Biochemist: What is the target, and where is the site?

Structural biologist: It is a flavodoxin domain-containing protein from Bacillaceae, possibly just one domain of it. The site consists mostly of loops. All structures and binding outcomes here come from computation, not measurement.

Biochemist: The target sequence is MSCLVILQSNTGNTRTFLEFLSKNSEQDLHVCEDFNCPPLSSFESIAFGTYTWGNGKIPSEIKQFVIDHHKELKDKKVLIFGSGSTIYPRFCGAVDGLLKICSDSKANIIRTVKFEQRFDESERDETDLYYLIDSIKHWSRPSTI

The starting minibinder is MSKKDKKELKAIYKRAKKTHKFLQYVKKELKASPGDNKKFIKEADGFMKDAAKIIKAIEKGGDAKEIAKALNRFLKAYSKYIDRLEAKHPKFSQ

Folding the sequences together gives this model.
């Protein structure tokens, strides 16, 4: 079984998190960027990767996908990540927007991850990085059966 | 001052400087744009002044808690301005 990653990246900034996510995940990642994805019912662990455009806006395709699949998100382990720019007052507001939709859908939110431009683990606080890695391992760990 | 406070103030300082620089760009583009943009330019000047006050407070060794509060108030008002700016001039959401 693998983890599903649904990604909408524009300039490649958001995509830079995938290497870190894959490195620290306990299962392989299935990355879906065309929104013609395998059924969400086949996965226990789902990640949404989004960029933010303008002042906190969610890109339409990933927003609509999450809305359309909201019933399938119940009890799923969800991780939400994204890049943005601090020149906008709602820094990485698309991450917050998806968080609300997923939470309203009763997803099990494991972690949100916000970063500016490209993801760079060397720029993060060591304690935050430790807990981020721990969250990724928990998110990606298969259920015991 | 705690290590956490020093990190937070450094992040606020960087953000305020970026915001000030972005507003300079916004003013330049509005002055070059057709139509009446005087209100948007005046408002940008006000937000640049507010960002500069935050920068100066940090440089003078101001209290981290008070500076964080000032940033939060600034960002709330600034967010409404940016929403209106992007609605009128979509190029600023790029």
């Amino acid at each position: 079984m693998s983890c599903l990653v649904i990604l909408q990246s524009n300039t490649g900034n958001t995509r830079t998190f995938l290497e870190f996510l894959s490195k620290n995940s306990e299962q392989d990642l299935h990355v879906c960027e065309d929104f013609n994805c395998p059924p969400l019912s086949s996965f226990e662990s789902i990640a949404f990767g989004t960029y933010t455009w303008g002042n906190g806006k969610i890109p339409s395709e990933i927003k609509q996908f999450v809305i359309d699949h909201h019933k399938e998100l119940k009890d799923k382990k969800v991780l939400i990540f994204g890049s943005g720019s601090t020149i906008y007052p709602r820094f990485c507001g698309a991450v917050d927007g998806l968080l609300k939709i997923c939470s309203d859908s009763k997803a099990n939110i494991i972690r949100t991850v916000k970063f500016e431009q490209r993801f760079d683990e060397s720029e993060r606080d060591e304690t935050d990085l430790y807990y981020l890695i721990d969250s990724i391992k928990h998110w990606s760990r298969p259920s015991t059966i | 001052m705690s290590k956490k406070d020093k990190k937070e103030l450094k992040a606020i300082y960087k953000r305020a400087k970026k915001t000030h620089k972005f507003l300079q760009y916004v003013k330049k583009e509005l002055k070059a744009s057709p139509g009446d943009n005087k209100k948007f330019i005046k408002e940008a000047d006000g937000f640049m002044k507010d960002a500069a006050k935050i920068i100066k407070a940090i440089e003078k060794g101001g209290d981290a808690k008070e500076i964080a509060k000032a940033l939060n108030r600034f960002l709330k008002a600034y967010s409404k301005y940016i929403d209106r700016l992007e609605a009128k001039h979509p190029k600023f959401s790029q």

How do they meet?

Structural biologist: The binder's first helix lies against target Thr86 and Ile87 and reaches Glu116. Its third helix covers target Gly54, Asn55, Lys57, Pro89 and Arg90, while its tail meets Trp53 and Tyr88. Each variant mutates the template, meaning the best binder so far.

Biochemist: What comes of Thr19Ile with Ala51Leu?

Structural biologist: Predicted affinity increases, and this becomes the template. In the first helix, Thr19 only grazed target Thr86, whereas Ile19 rests against target Ile87, a plausible hydrophobic gain. Position 51, in the second helix, makes no lasting target contact either way, but Leu51 could contribute indirectly.

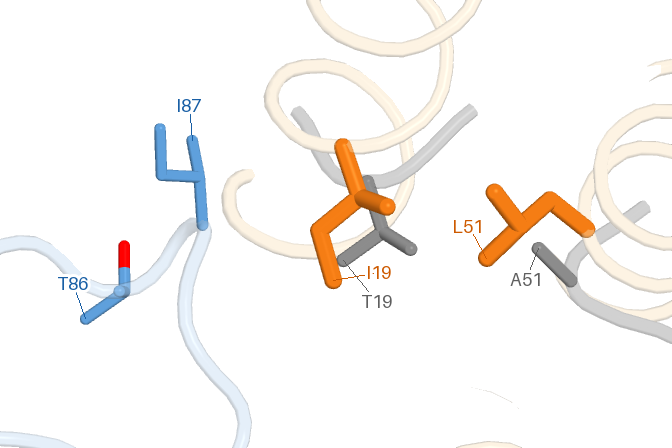
Thr19Ile and Ala51Leu, shown with target Thr86 and Ile87; old side chains are gray, new ones orange and target residues blue. Throughout, dashed lines are the polar contacts of just the one model drawn; only those that persist from model to model count as bonds in the text.

Biochemist: And Arg15Gln with Tyr78Arg?

Structural biologist: Predicted binding is greatly reduced, with no reliable placement of the binder. In the template, first-helix Arg15 hydrogen-bonds to the backbone of target Thr86 and Tyr88. Third-helix Tyr78 bonds to target Ile87's backbone and leans on Pro89. Glutamine's shorter reach or the missing ring could be responsible.

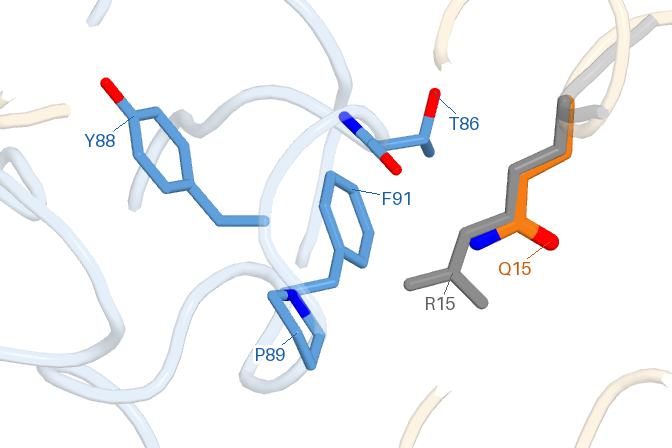
Arg15Gln overlaid on the template's pose, with target Thr86, Tyr88, Pro89 and Phe91.

Biochemist: What about Arg15Asn with Ser79Trp?

Structural biologist: Predicted affinity decreases sharply, and the binder's position is uncertain. The template's Ser79, in the third helix, sits against target Pro89 and hydrogen-bonds to Asn55 and Arg90. Tryptophan probably crowds that spot, while asparagine seems too short to replace Arg15.

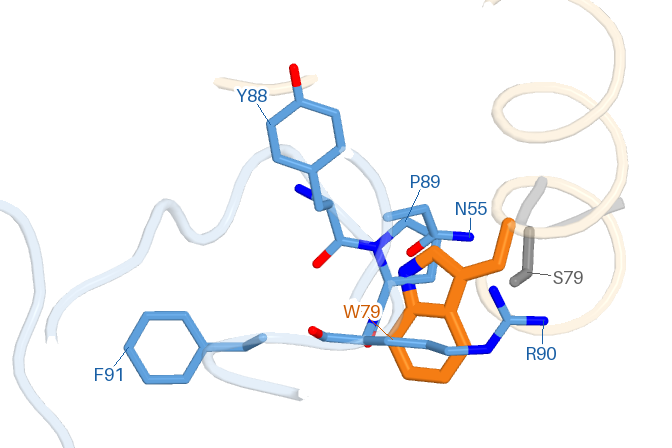
Ser79Trp overlaid on the template's pose, with target Asn55, Tyr88, Pro89 and Arg90.

Biochemist: How does Ile19Thr with Glu86Asn fare?

Structural biologist: It is computed to be highly unfavorable, yielding no dependable complex. The template's Glu86, in the third helix, touches target Gly54, bonds to Asn55's backbone and forms a salt bridge with Lys57. Neutral asparagine cannot supply that charge, and Thr19 reverses the hydrophobic mutation beside target Ile87.

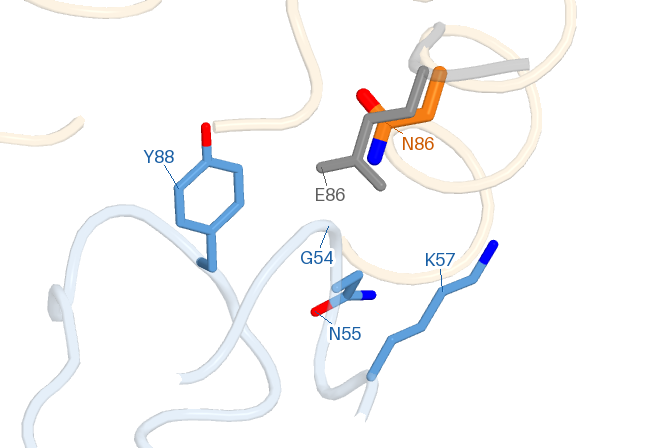
Glu86Asn with target Gly54, Asn55, Lys57 and Tyr88.

Biochemist: Tyr78Lys together with Glu86Ser?

Structural biologist: Predicted binding is far reduced, and no trustworthy arrangement emerges. Lysine lacks the ring that covered target Pro89, and serine lacks the charge that paired with target Lys57. Either loss might explain it.

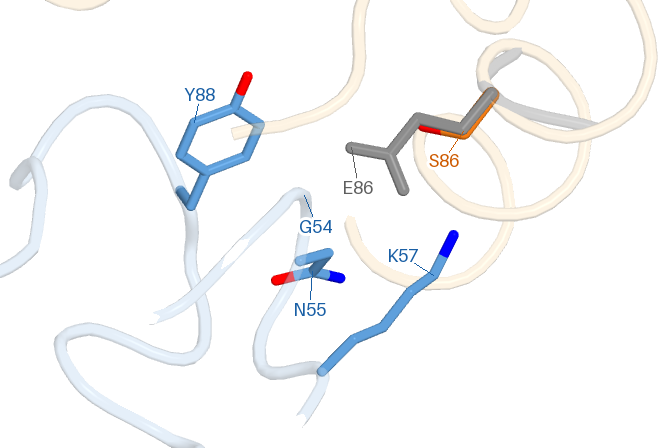
Glu86Ser overlaid on the template's pose, with target Gly54, Asn55, Lys57 and Tyr88.

Biochemist: What happens with Lys18Arg and Asp83Trp?

Structural biologist: Predicted affinity decreases steeply, leaving the docking unresolved. The template's first-helix Lys18 pairs with target Glu116, while third-helix Asp83 pairs with target Arg90 and hydrogen-bonds to Asn55. Arginine keeps its position positive, so the bulky, uncharged tryptophan is the likelier cause, though neither is tested alone.

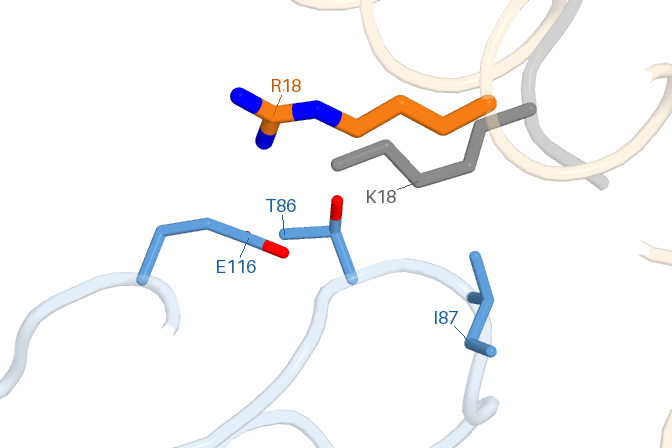
Lys18Arg with target Thr86, Ile87 and Glu116.

Biochemist: And Phe22Tyr with Ser79Thr?

Structural biologist: Predicted binding is reduced. Tyr22, in the first helix, lies against target Ile87 as phenylalanine did. Thr79 keeps the contacts with target Asn55 and Pro89 but loses the hydrogen bond to Arg90. Its extra methyl may misalign the hydroxyl, although Tyr22 could also carry a cost.

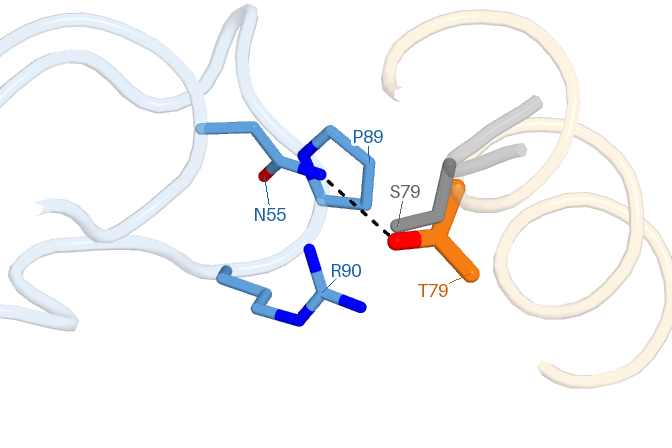
Ser79Thr with target Asn55, Pro89 and Arg90.

Biochemist: What of Leu75Ala with Ile82Phe?

Structural biologist: This third-helix pair is computed to be very unfavorable, and the binder cannot be placed reliably. In the template, Leu75 touches target Pro89, and Ile82 fits against target Asn55 and Tyr88. Alanine may leave a gap, while phenylalanine may overfill its space.

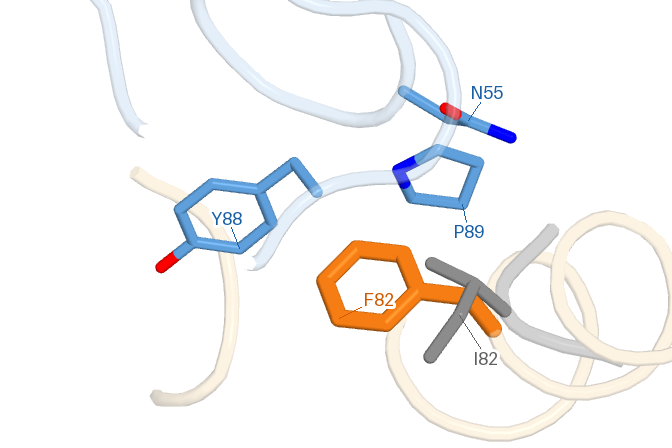
Ile82Phe with target Asn55, Tyr88 and Pro89.

Biochemist: How about Arg15Met with Ile82Leu?

Structural biologist: Predicted affinity decreases. Leu82 preserves isoleucine's contacts with target Asn55 and Tyr88, but Met15 merely brushes target Thr86, and arginine's backbone hydrogen bonds are gone. Methionine has no side-chain donor, which plausibly explains the decline. Binder Lys7 also loses its salt bridge with target Asp125.

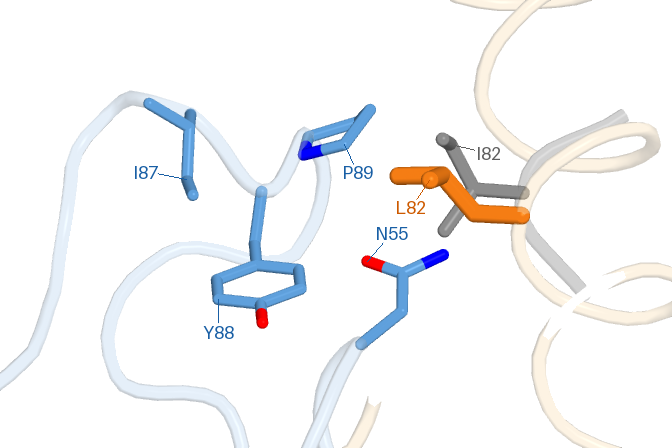
Ile82Leu with target Asn55, Ile87, Tyr88 and Pro89.

Biochemist: And Arg15Lys with Ser93Lys?

Structural biologist: Predicted binding is severely reduced, without a credible docked structure. Lys15 keeps the charge but lacks arginine's broad array of donors. In the template's tail, Ser93 nestles against target Trp53 and bonds backbone to backbone with Gly54. Lysine there might be too long, or be repelled by target Lys57.

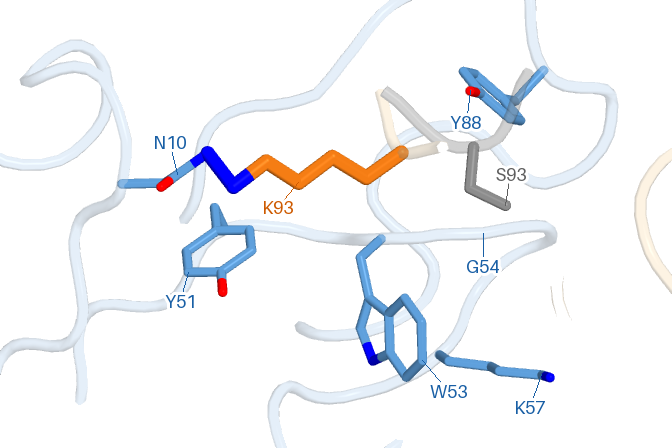
Ser93Lys with target Trp53, Gly54, Lys57 and Tyr88.

Biochemist: What does Ile19Tyr with Ser79Trp do?

Structural biologist: It is computed to be strongly unfavorable, and the binding geometry is undetermined. Large rings replace the smaller side chains that met target Ile87 and Pro89. Both variants containing Trp79 fare badly, suggesting crowding there, so Tyr19 is hard to judge.

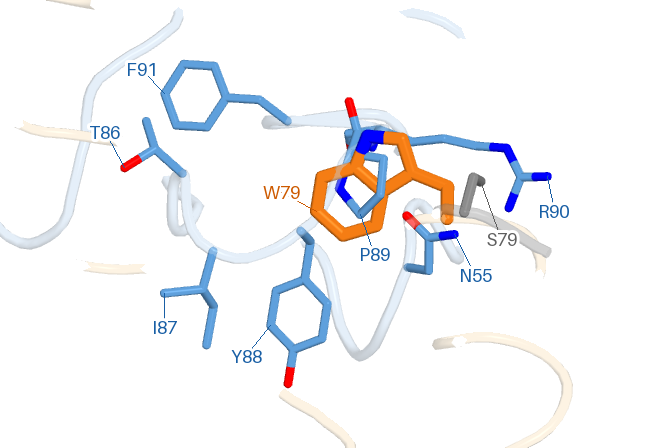
Ser79Trp overlaid on the template's pose, with target Asn55, Ile87, Pro89 and Arg90.

Biochemist: Glu86Ala with Ser93His?

Structural biologist: Predicted affinity decreases greatly. Ala86 makes no lasting target contact, giving up the bonds to target Lys57 and Asn55. His93 touches target Gly54 and bonds to Tyr88 through its own backbone, replacing serine's Trp53 contact and Gly54 bond. Binder Gln94 gains contacts with target Thr52 and Tyr88, while binder Ile82 leaves Asn55. The rearranged tail apparently cannot compensate.

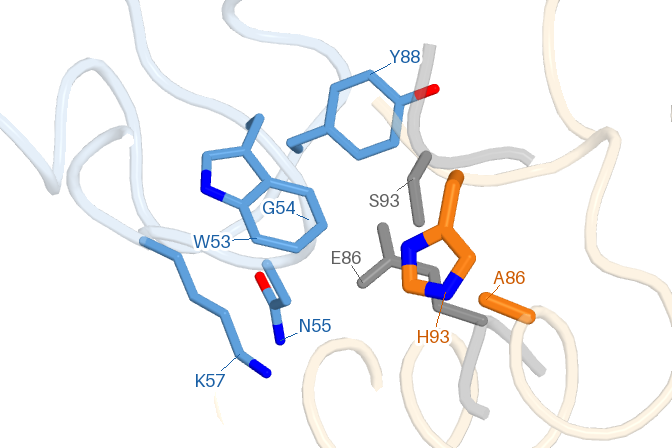
Ser93His and Glu86Ala with target Trp53, Gly54, Asn55, Lys57 and Tyr88.

Biochemist: What about Ile82Ser with Gln94Asp?

Structural biologist: Predicted binding is improved, making this the template. Ser82 still touches target Asn55 but no longer Tyr88. At the tail's end, Asp94 loses glutamine's backbone bond to target Tyr88 and only skims it and Trp53. However, binder Glu86 regains contact with target Asn55, and binder Ser93 now hydrogen-bonds to Lys57. The smaller residue at 82 may let its neighbours settle closer, though Asp94 could contribute too.

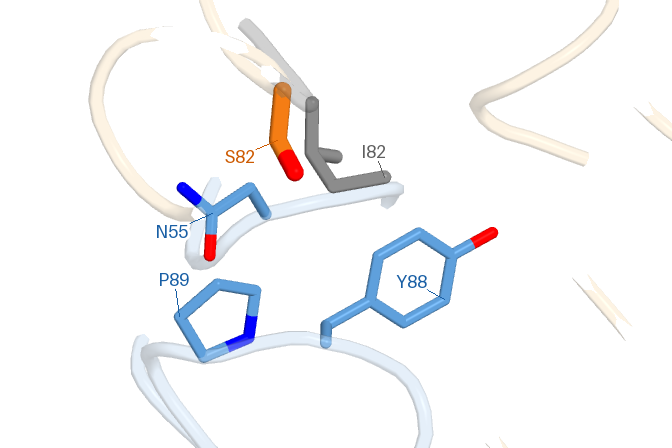
Ile82Ser with target Asn55, Tyr88 and Pro89.

Biochemist: And Phe40Leu with Ser82Ala?

Structural biologist: Predicted affinity decreases, which the contacts do not explain. Ala82 touches target Asn55 as serine did, and second-helix position 40 stays clear of the target. The missing hydroxyl or altered packing within the binder might matter.

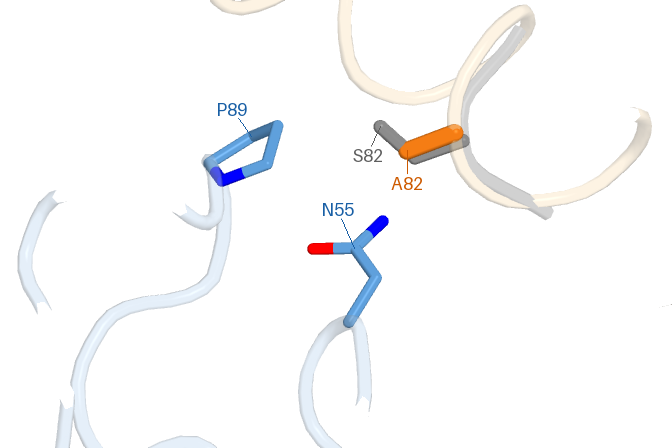
Ser82Ala with target Asn55 and Pro89.

Biochemist: How does Phe22Glu with Phe92Ile turn out?

Structural biologist: The pair is computed to be markedly unfavorable, with no convincing fit. Glutamate puts a charge where Phe22 covered hydrophobic target Ile87, probably a poor match. The tail's Phe92 bonded to target Tyr88 through its backbone, which isoleucine could also do, although its branching might reshape the tail.

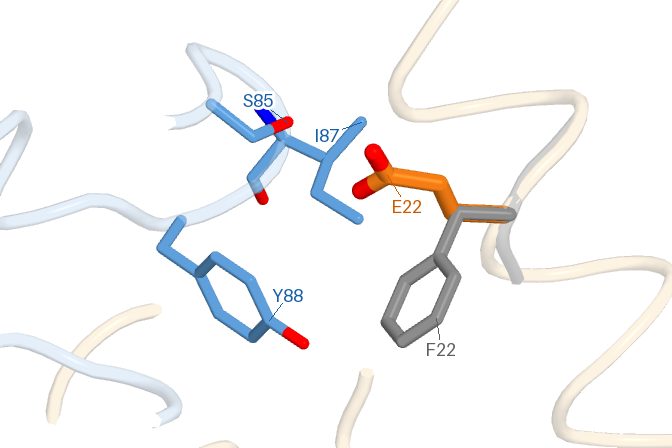
Phe22Glu overlaid on the template's pose, with target Ser85, Ile87 and Tyr88.

Biochemist: What of Lys28Ala with Ser93Ala?

Structural biologist: Predicted binding is essentially unchanged, so the template stays. First-helix position 28 has no persistent target contact before or after. Ala93 keeps the contact with target Trp53 and the backbone bond to Gly54, but loses the bond to Lys57, which therefore seems dispensable.

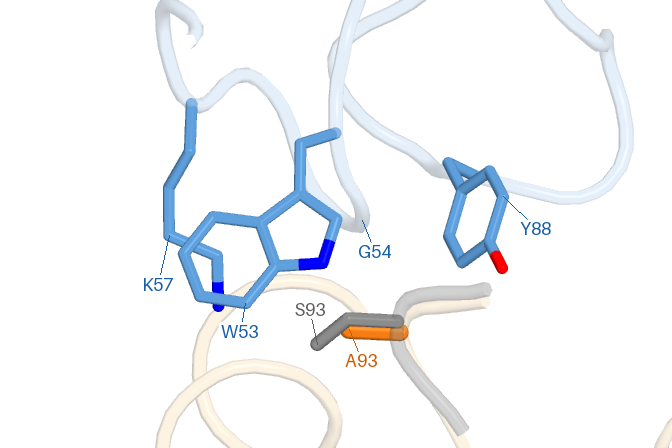
Ser93Ala with target Trp53, Gly54, Lys57 and Tyr88.

Biochemist: And Phe22Met with Glu86Thr?

Structural biologist: Predicted affinity decreases drastically, and the binder has no well-defined placement. Methionine is hydrophobic but lacks the flat ring that met target Ile87. Threonine cannot form a salt bridge with target Lys57, a likely cost shared by every replacement tried for binder Glu86.

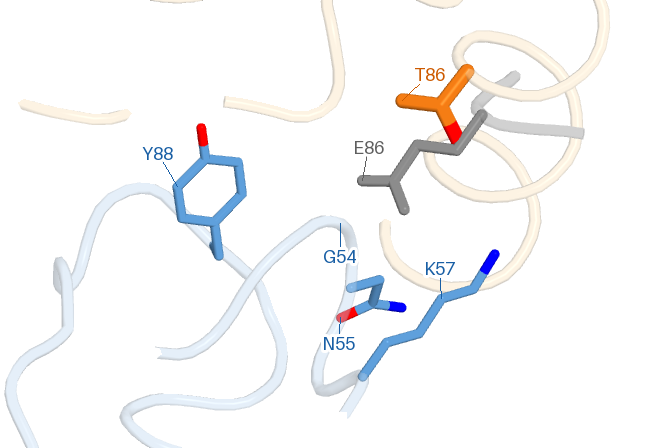
Glu86Thr with target Gly54, Asn55, Lys57 and Tyr88.

Biochemist: Which design is best overall?

Structural biologist: The one carrying Thr19Ile, Ala51Leu, Ile82Ser and Gln94Asp. Its predicted binding is greatly improved over the start, and its interface is modelled with confidence.

Its sequence is MSKKDKKELKAIYKRAKKIHKFLQYVKKELKASPGDNKKFIKEADGFMKDLAKIIKAIEKGGDAKEIAKALNRFLKAYSKYSDRLEAKHPKFSD

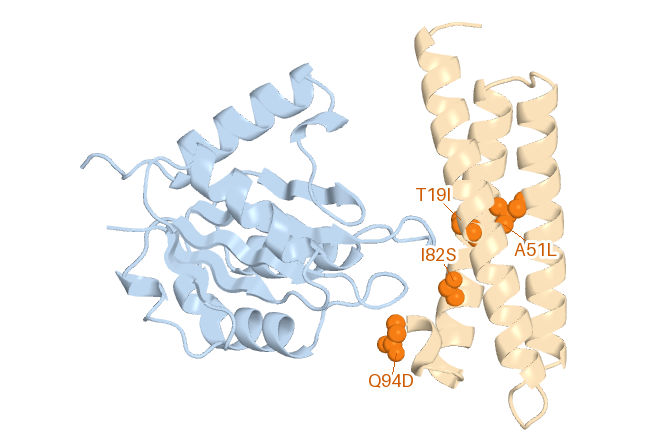
The final complex, with the target pale blue, the binder pale orange and side chains differing from the start as orange spheres.

Biochemist: So what does this target want from a binder?

Structural biologist: Mutations came in pairs, so individual preferences are inferences. The predictions favor hydrophobic cover for two loop residues: binder Ile19 and Phe22 against target Ile87, and binder Leu75 and Tyr78 against target Pro89.

Around these, they favor polar groups with the right reach. Binder Arg15 donates hydrogen bonds to the backbone of target Thr86, Tyr88 and Pro89. Binder Lys18, Asp83 and Glu86 complement the charges of target Glu116, Arg90 and Lys57, respectively. Serine suits binder positions 79 and 82 beside target Asn55, and serine or alanine suits 93 beside target Trp53, where the tail binds largely through its backbone.

The predictions argue against replacing binder Arg15 or Tyr78, removing the negative charge at 83 or 86, putting a charge at 22, or forcing bulky side chains into 79, 82 or 93.